# An antibody Fv against the hepatocyte growth factor receptor

The target is an IPT/TIG domain of the hepatocyte growth factor receptor from Pongo abelii. Its site combines charged and polar loops with partly hydrophobic strands.

Target: PAIYKVFPSSAPLEGGTRLTICGWDFGFRRNNKFDLKKTRVLLGNESCTLTLSESTMNILKCTVGPAMNKHFNMSIIISNGHGTTQYSTFSYV

Starting design: VH: QVQLVQSGAEVKKPGASVKVSCKAFGYTYTTYQIHWVRQAPGQGLEWVGWINPDNGNTNYAQKFQGRVTMTRDTSISTAYMELSRLRSDDTAVYYCARYDAKKGRSDIWGQGTMVTVSS VL: DIQMTQSPSSVSASVGDRVTIACRASESVNPTLNWYQQRPGKAPQLLIYAVDDLGSGVPSRFSGSGSGTDFTLTINSLQPEDFATYYCQQIYGSRHTFGGGTKLEIK

Computed backbone of the complex, before any changes:
């Protein structure tokens, strides 16, 4: 998978902000079909909850959880079951 | 040889607090969450919450908000769960588990800590 | 919080039998559904994650299926070591929840 854009690039500590992640190859091929069944989105080692109904192989929608402290330039990690990719521009403010 | 080793059994009176420890071995401690799960005698599993050892972030089940505090000491790869204002229905085995967020699963579990609350 | 209902609460079966255990969520949790096995007196162990992926070292007689709110664990050709309690768990929401468990007993 690969990421070329994430917005918004920051979120308040209370969580609940929806992220849009643009890229390609976000899914997994099984039985000659691509799907997002194995796809996970992380901020560091914490989940960003994926909304499958609004997500595609090129666009992921996920909701961030709360954070205890401000944290700048966190890694956004996408795992699609075959590989991972990382993108370092997200912050809790 | 990845393992989680928990502190020993505790007996407490109602109104007291208990602090259970969970020490990690054999992996990079800050790359996985630690989840806490309890099981009352003869009952099912109940998720208590998690801590992210890297940054100290926590998330607690609603039932435990205000009574549970999860902390960690990264220098000794140890997570702690403290439960206050204990009641008899807090009697349970408390487990810690390593959570792999990339795969969404708890793959390594501690042996459990029995906490008994009785007058 | 998302409620998880398992059925049946217990089942009796013989070695070699095929057993099916159901798990229903109060809202869609696909694909963030796991299964754990707990033998008497032991900590739980990961069995299946992401609906149908086997945990490390888990025998192929175990399988998971389902989508949306309805999920199934199937055990083909039961072995003596399979007599245990099985729990489903959703990890879709920020607060994870387990089903009530299904105890599998020797007939």
């Amino acid at each position: 998978p690969a990421i070329y854009k994430v917005f918004p690039s920051s979120a308040p500590l209370e969580g609940g902000t929806r992220l849009t992640i643009c890229g390609w190859d976000f899914g997994f091929r099984r039985n000659n079909k691509f799907d997002l069944k194995k796809t996970r989105v992380l901020l560091g080692n914490e989940s960003c909850t994926l909304t499958l109904s609004e997500s595609t192989m090129n666009i992921l929608k996920c909701t961030v959880g709360p954070a205890m402290n401000k944290h700048f330039n966190m890694s956004i990690i996408i795992s699609n079951g075959h590989g991972t990719t990382q993108y370092s521009t997200f912050s809790y403010v | 040889q990845v393992q989680l080793v928990q502190s020993g059994a505790e007996v407490k009176k109602p109104g007291a607090s208990v602090k259970v420890s969970c020490k990690a071995f054999g992996y990079t401690y800050t790359t996985y969450q630690i989840h806490w799960v309890r099981q009352a005698p003869g009952q099912g599993l109940e998720w208590v919450g998690w801590i992210n050892p890297d940054n100290g972030n926590t998330n607690y089940a609603q039932k435990f908000q205000g009574r549970v505090t999860m902390t960690r000491d990264t220098s000794i790869s140890t997570a702690y769960m403290e439960l206050s204002r204990l009641r008899s229905d807090d009697t349970a085995v408390y487990y810690c588990a390593r959570y792999d967020a990339k795969k969404g699963r708890s793959d390594i579990w501690g042996q459990g800590t029995m906490v008994t609350v009785s007058s | 919080d998302i409620q998880m209902t398992q059925s049946p609460s217990s089942v009796s079966a013989s070695v070699g039998d095929r057993v099916t255990i159901a798990c229903r969520a109060s809202e869609s949790v696909n694909p963030t559904l796991n299964w754990y096995q707990q033998r008497p007196g032991k900590a739980p162990q990961l069995l299946i994650y992401a609906v149908d992926d086997l945990g490390s070292g888990v025998p192929s007689r175990f399988s998971g299926s389902g989508s949306g709110t309805d999920f199934t664990l199937t055990i083909n050709s039961l072995q003596p070591e399979d007599f245990a309690t099985y729990y489903c768990q959703q990890i879709y929401g920020s607060r994870h929840t387990f089903g009530g468990g299904t105890k599998l007993e020797i007939k």

Every structure and outcome here is a computed prediction, with no binding measured. Numbering runs sequentially along each chain. Binder residues are marked VH or VL; all others belong to the target. Each round mutates the baseline, the best design so far, and only improvements carry forward.

## VH loops facing Glu46 and Leu42

Round 1. VH Asn52 hydrogen-bonds to Asn45 and Glu46 and rests against the latter. Aspartate in its place: keep or toss?

Result: Toss; predicted binding worsens sharply, leaving no reliable pose. The added negative charge probably repels Glu46.

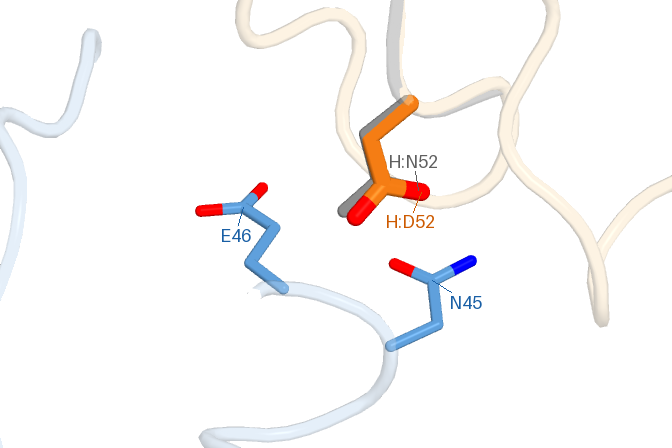
Aspartate (orange) in place of VH Asn52 (gray), overlaid on the baseline pose, with target Asn45 and Glu46 (blue). Dashes in these pictures mark polar contacts in a single prediction; the text counts only contacts that most of the models share.

Round 2. VH Asn55 hydrogen-bonds to Glu46, while VL Ala50 grazes Lys37 and Lys38. Imagine valine in place of VH Asn55 and glycine in place of VL Ala50. How does affinity compare?

Result: Predicted affinity is far lower, and the pose is uncertain. Lost polarity beside Glu46 or a looser VL loop could be responsible.

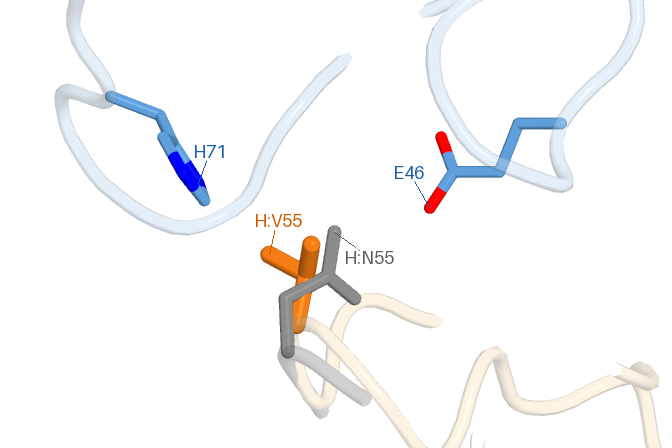
Valine in place of VH Asn55, overlaid on the baseline pose, with Glu46 and His71.

Round 3. VH Lys102 lies against Leu42 and Ile77. What does aspartate in its place do to binding?

Result: It greatly weakens modelled binding, with no dependable pose. Lysine's long hydrocarbon stem likely suits this hydrophobic patch better than a short carboxylate.

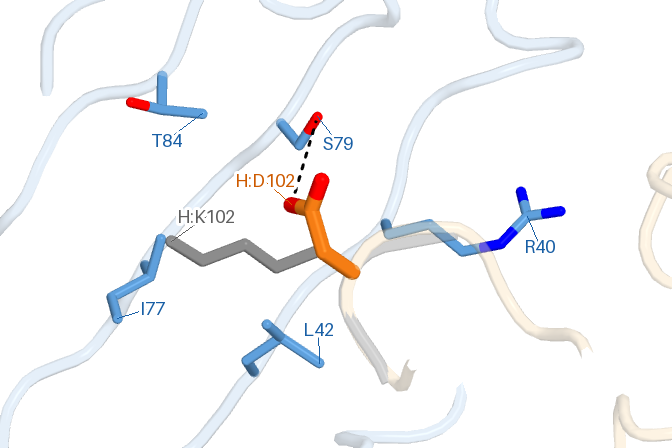
Aspartate in place of VH Lys102, with Arg40, Leu42 and Ile77.

## VL CDR3 and the target's Asn45 loop

Round 4. VL Ser94 has no consistent target contact. In which direction does histidine in its place push binding?

Result: Strongly upward in the prediction, making this the baseline. Histidine hydrogen-bonds to Thr49 and the backbones of Thr63 and Gly65, and nestles against Val64 and Gly65. VH Thr58 also meets Met68. A polar side chain bulkier than serine seems to fill this space better.

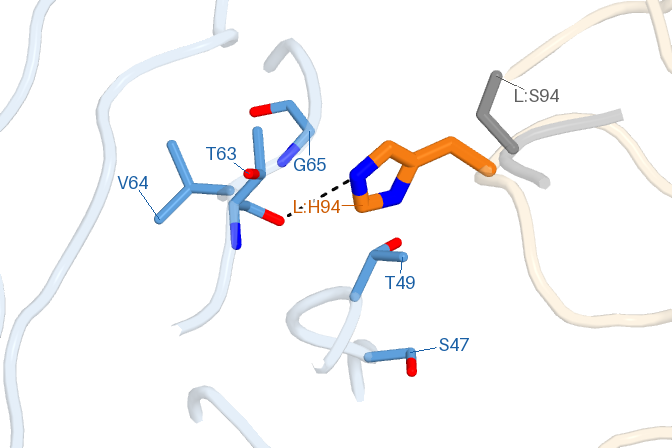
Histidine in place of VL Ser94, with Thr49, Thr63, Val64 and Gly65.

Round 5. VH Thr30 hydrogen-bonds through its backbone to Asn45. What happens with arginine in its place?

Result: Predicted binding is roughly unchanged, so threonine stays. The bond persists, presumably because it needs no particular side chain.

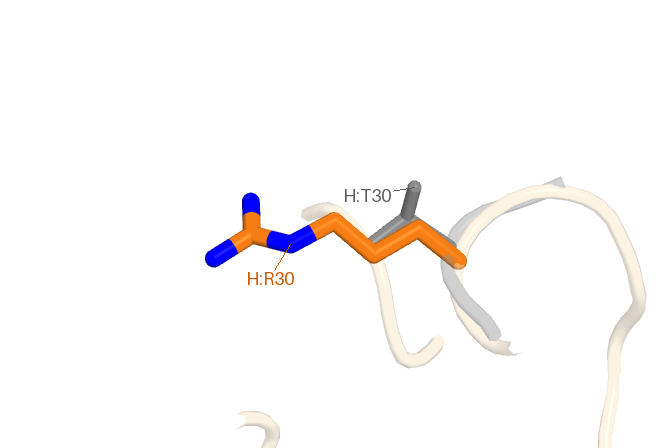
Arginine in place of VH Thr30.

Round 6. VH Trp50 leans on Glu46, and VL His94 contacts Thr49 and Thr63 through Gly65. How does the design fare with histidine in place of VH Trp50 and leucine in place of VL His94?

Result: It fares worse in the model. VH His50 hydrogen-bonds to Glu46, but VH Asn55 and VH Asn57 lose their bonds to it. VL Leu94 touches only Gly65. Either disturbance could explain the decline.

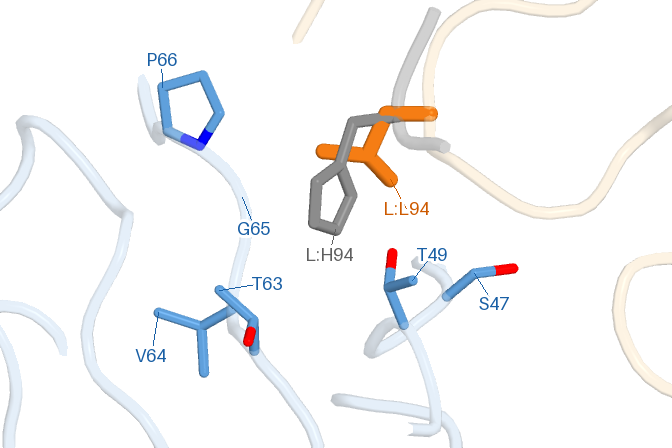
Leucine in place of VL His94, with Thr49, Gly65 and Pro66.

## Around Lys37, Lys38 and Arg40

Round 7. VH Gly104 just brushes Arg40. Tyrosine in its place: keep or toss?

Result: Toss; computed binding is far worse, and no convincing pose emerges. There may be no room for a ring, or the loop may need glycine's flexibility.

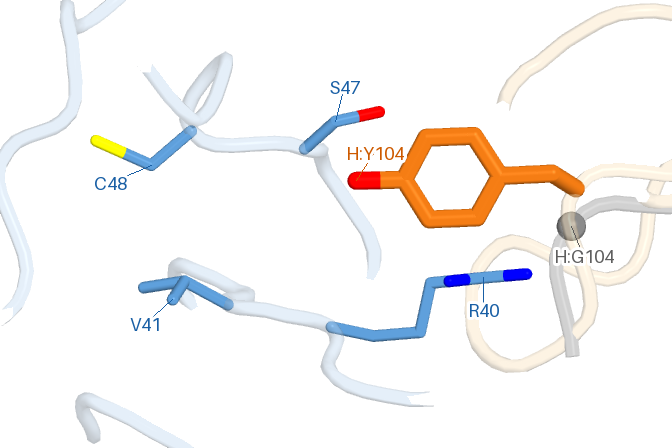
Tyrosine in place of VH Gly104, with Arg40, Val41, Ser47 and Cys48.

Round 8. VL Val51 makes no lasting target contact. Imagine tyrosine in its place. How does affinity compare?

Result: Expected affinity is comparable, so valine stays. Tyrosine reaches Lys37, which also gains a salt bridge to VL Asp53. These added contacts do not explain the flat outcome.

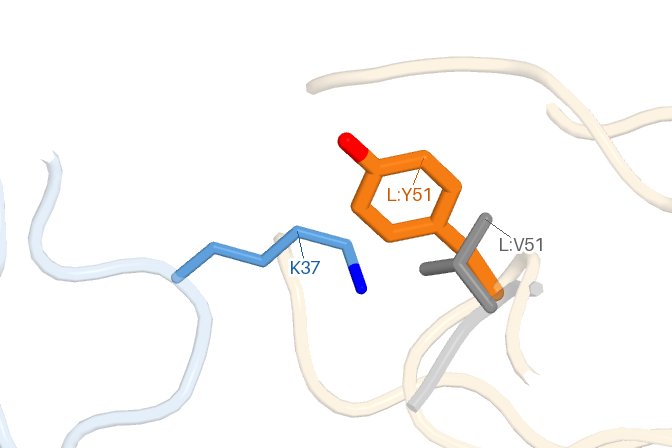
Tyrosine in place of VL Val51, with Lys37.

Round 9. VH Asn52 bonds to Asn45 and Glu46, and VL Asp53 forms a salt bridge with Lys38. What do proline in place of VH Asn52 and threonine in place of VL Asp53 do to binding?

Result: They severely weaken predicted binding, leaving the pose unresolved. Losing the amide may be enough, as round 1 suggests, though losing the charge could contribute.

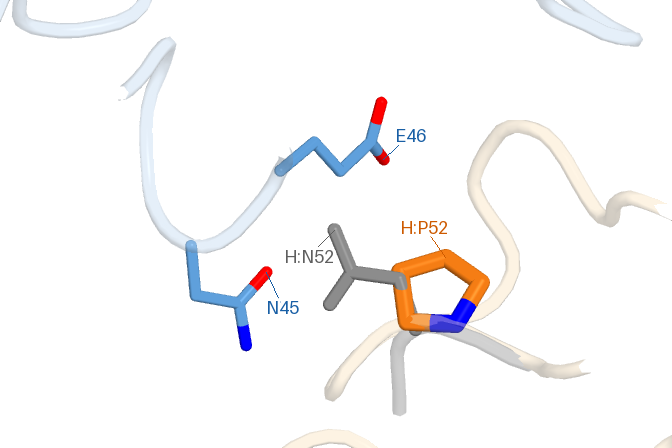
Proline in place of VH Asn52, overlaid on the baseline pose, with Asn45 and Glu46.

Round 10. VH Ala101 touches Leu42 and Asn45, and its backbone hydrogen-bonds to Arg40, which VH Lys103 skims. Which way do tryptophan in place of VH Ala101 and tyrosine in place of VH Lys103 push binding?

Result: Steeply downward in the model, with no trustworthy pose. Either ring may crowd this loop against the target's strands.

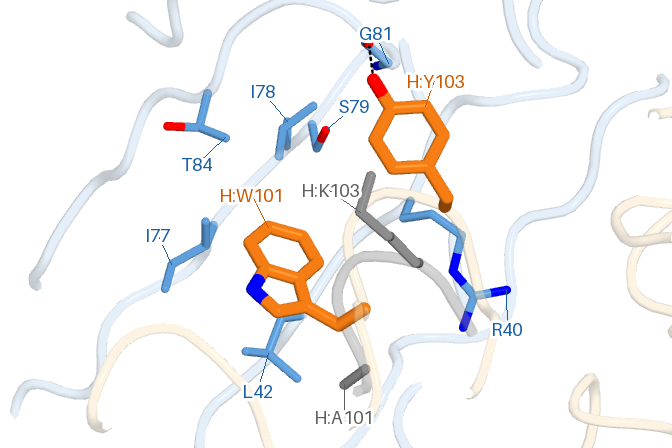
Tryptophan in place of VH Ala101 and tyrosine in place of VH Lys103, with Arg40, Leu42 and Ile77.

## VH CDR2 and the wider interface

Round 11. VH Asn52 engages Asn45 and Glu46, while VL His94 engages Thr49 and Thr63 through Gly65. What happens with tyrosine in place of VH Asn52 and threonine in place of VL His94?

Result: Predicted binding gets much weaker, and the binder's placement is uncertain. Tyrosine plausibly cannot fit where the small amide sits, though this round cannot separate the mutations.

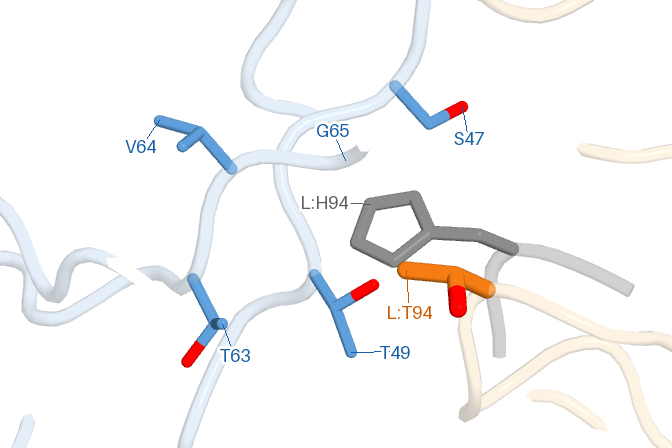
Threonine in place of VL His94, with Thr49, Thr63 and Gly65.

Round 12. VH Thr58 touches Met68, and VL His94 has the contacts just described. How does the design fare with phenylalanine in place of VH Thr58 and threonine in place of VL His94?

Result: It fares about equally in the prediction, so the baseline stands. VH Phe58 still meets Met68, VL Thr94 only grazes Thr49 and Gly65, and VL Tyr92 loses a backbone bond to Thr49. Unless phenylalanine compensates, histidine's hydrogen bonds appear dispensable, pointing to VH Tyr52 as the problem in round 11.

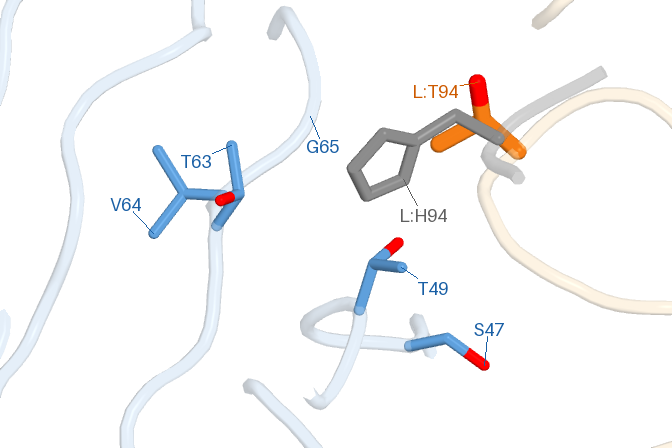
Threonine in place of VL His94, with Thr49, Val64 and Gly65.

Round 13. VH Asn55 bonds to Glu46 and touches His71, while VL Thr32 scarcely reaches Arg40. Threonine in place of VH Asn55 and glutamate in place of VL Thr32: keep or toss?

Result: Keep; predicted binding improves, and both join the baseline. VH Thr55 retains those contacts and adds a backbone hydrogen bond to His71. VL Glu32 forms a salt bridge with Arg40, although VL Tyr92 loses its backbone bond to Thr49. Charge pairing plausibly helps, but neither mutation is tested alone.

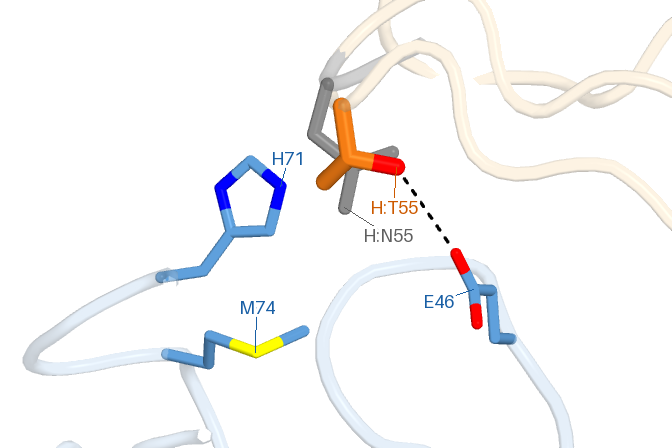
Threonine in place of VH Asn55, with Glu46, His71 and Met74.

Round 14. VH Tyr99 makes only glancing contact with Arg40. Imagine proline in its place. How does affinity compare?

Result: Modelled affinity is far lower, with no settled pose. So slight a contact cannot explain this; proline may distort VH CDR3.

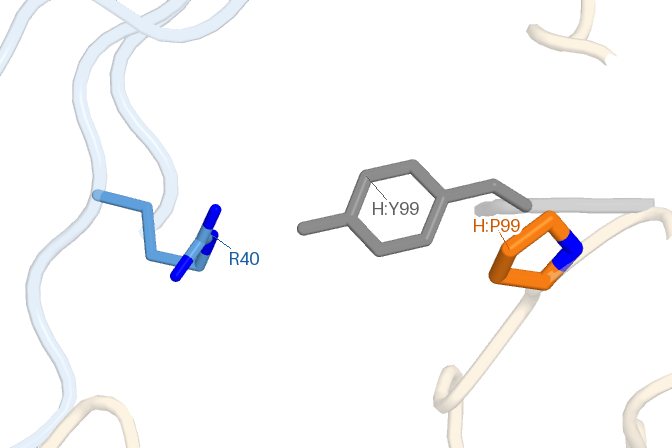
Proline in place of VH Tyr99, overlaid on the baseline pose, with Arg40.

Round 15. VH Thr58 rests on Met68, and VL Pro31 on Lys37. What do alanine in place of VH Thr58 and tyrosine in place of VL Pro31 do to binding?

Result: They strengthen predicted binding, and both enter the baseline. The old contacts survive, and VL Tyr31 also reaches Leu52. VL Asn30 now touches Leu52 and hydrogen-bonds to the Leu50 backbone, while VH Tyr60 meets Met68. Broader hydrophobic packing at either spot may account for the gain.

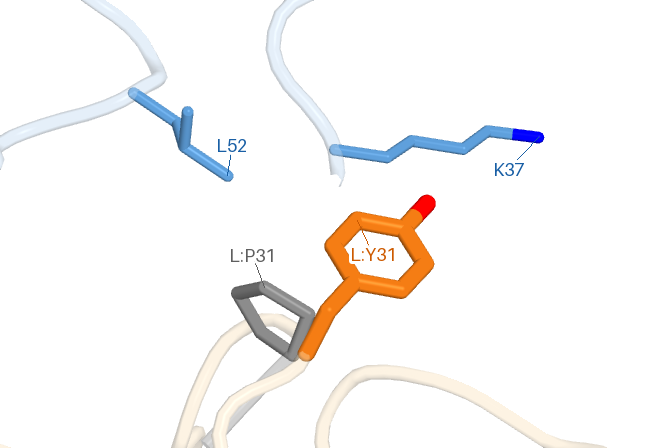
Tyrosine in place of VL Pro31, with Lys37 and Leu52.

Round 16. VH Gln33 hydrogen-bonds to the Asn45 backbone, and VL Asp52 pairs with Lys38. Which way do asparagine in place of VH Gln33 and glutamine in place of VL Asp52 push binding?

Result: Nowhere much; computed binding stays put, and neither is kept. VH Asn33 preserves the bond, while VL Gln52 gives up the salt bridge and merely brushes Arg30. Among other shifts, VH Thr55 loses its bond to Glu46 and VL His94 regains one to Thr49, so gains may offset losses.

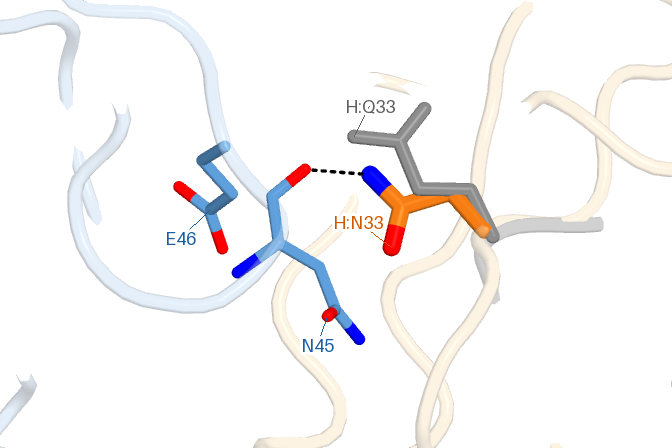
Asparagine in place of VH Gln33, with Asn45 and Glu46.

## The whole interface

The best design comes from round 15 and is predicted to bind far better than the start. It carries VH Thr55, VH Ala58, VL Tyr31, VL Glu32 and VL His94.

Final design: VH: QVQLVQSGAEVKKPGASVKVSCKAFGYTYTTYQIHWVRQAPGQGLEWVGWINPDTGNANYAQKFQGRVTMTRDTSISTAYMELSRLRSDDTAVYYCARYDAKKGRSDIWGQGTMVTVSS VL: DIQMTQSPSSVSASVGDRVTIACRASESVNYELNWYQQRPGKAPQLLIYAVDDLGSGVPSRFSGSGSGTDFTLTINSLQPEDFATYYCQQIYGHRHTFGGGTKLEIK

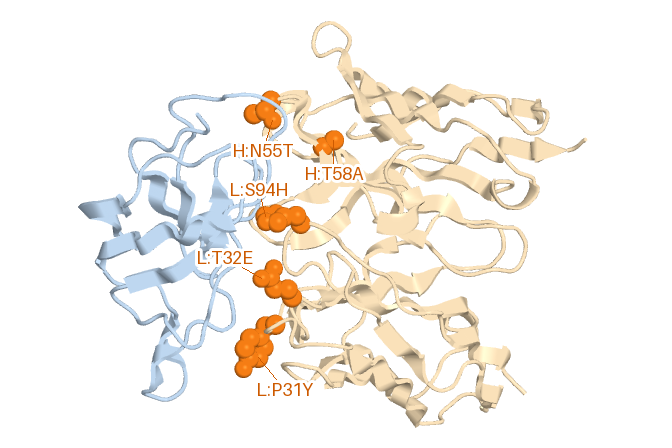
The final complex, with the target pale blue, the binder pale orange and side chains that differ from the start as orange spheres.

The predictions favor compact, neutral, polar side chains around Glu46: VH Asn52 above all, alongside VH Thr55 and VH Asn57, with VH Trp50 supplying packing. Against the Leu42 patch, they favor small VH Ala101 and long VH Lys102.

At VL position 94, histidine brings the only gain traced to a single mutation, although in the final model it simply rests against Pro66. An acid at VL position 32 facing Arg40 and an aromatic ring at VL position 31 facing Leu52 also look favorable, each as part of a pair. VL Asp52 and VL Asp53 complement Lys38, though the former appears replaceable.

The predictions argue against acids at VH positions 52 and 102, proline at VH position 99, and added aromatic bulk at the tip of VH CDR3, most clearly in place of VH Gly104.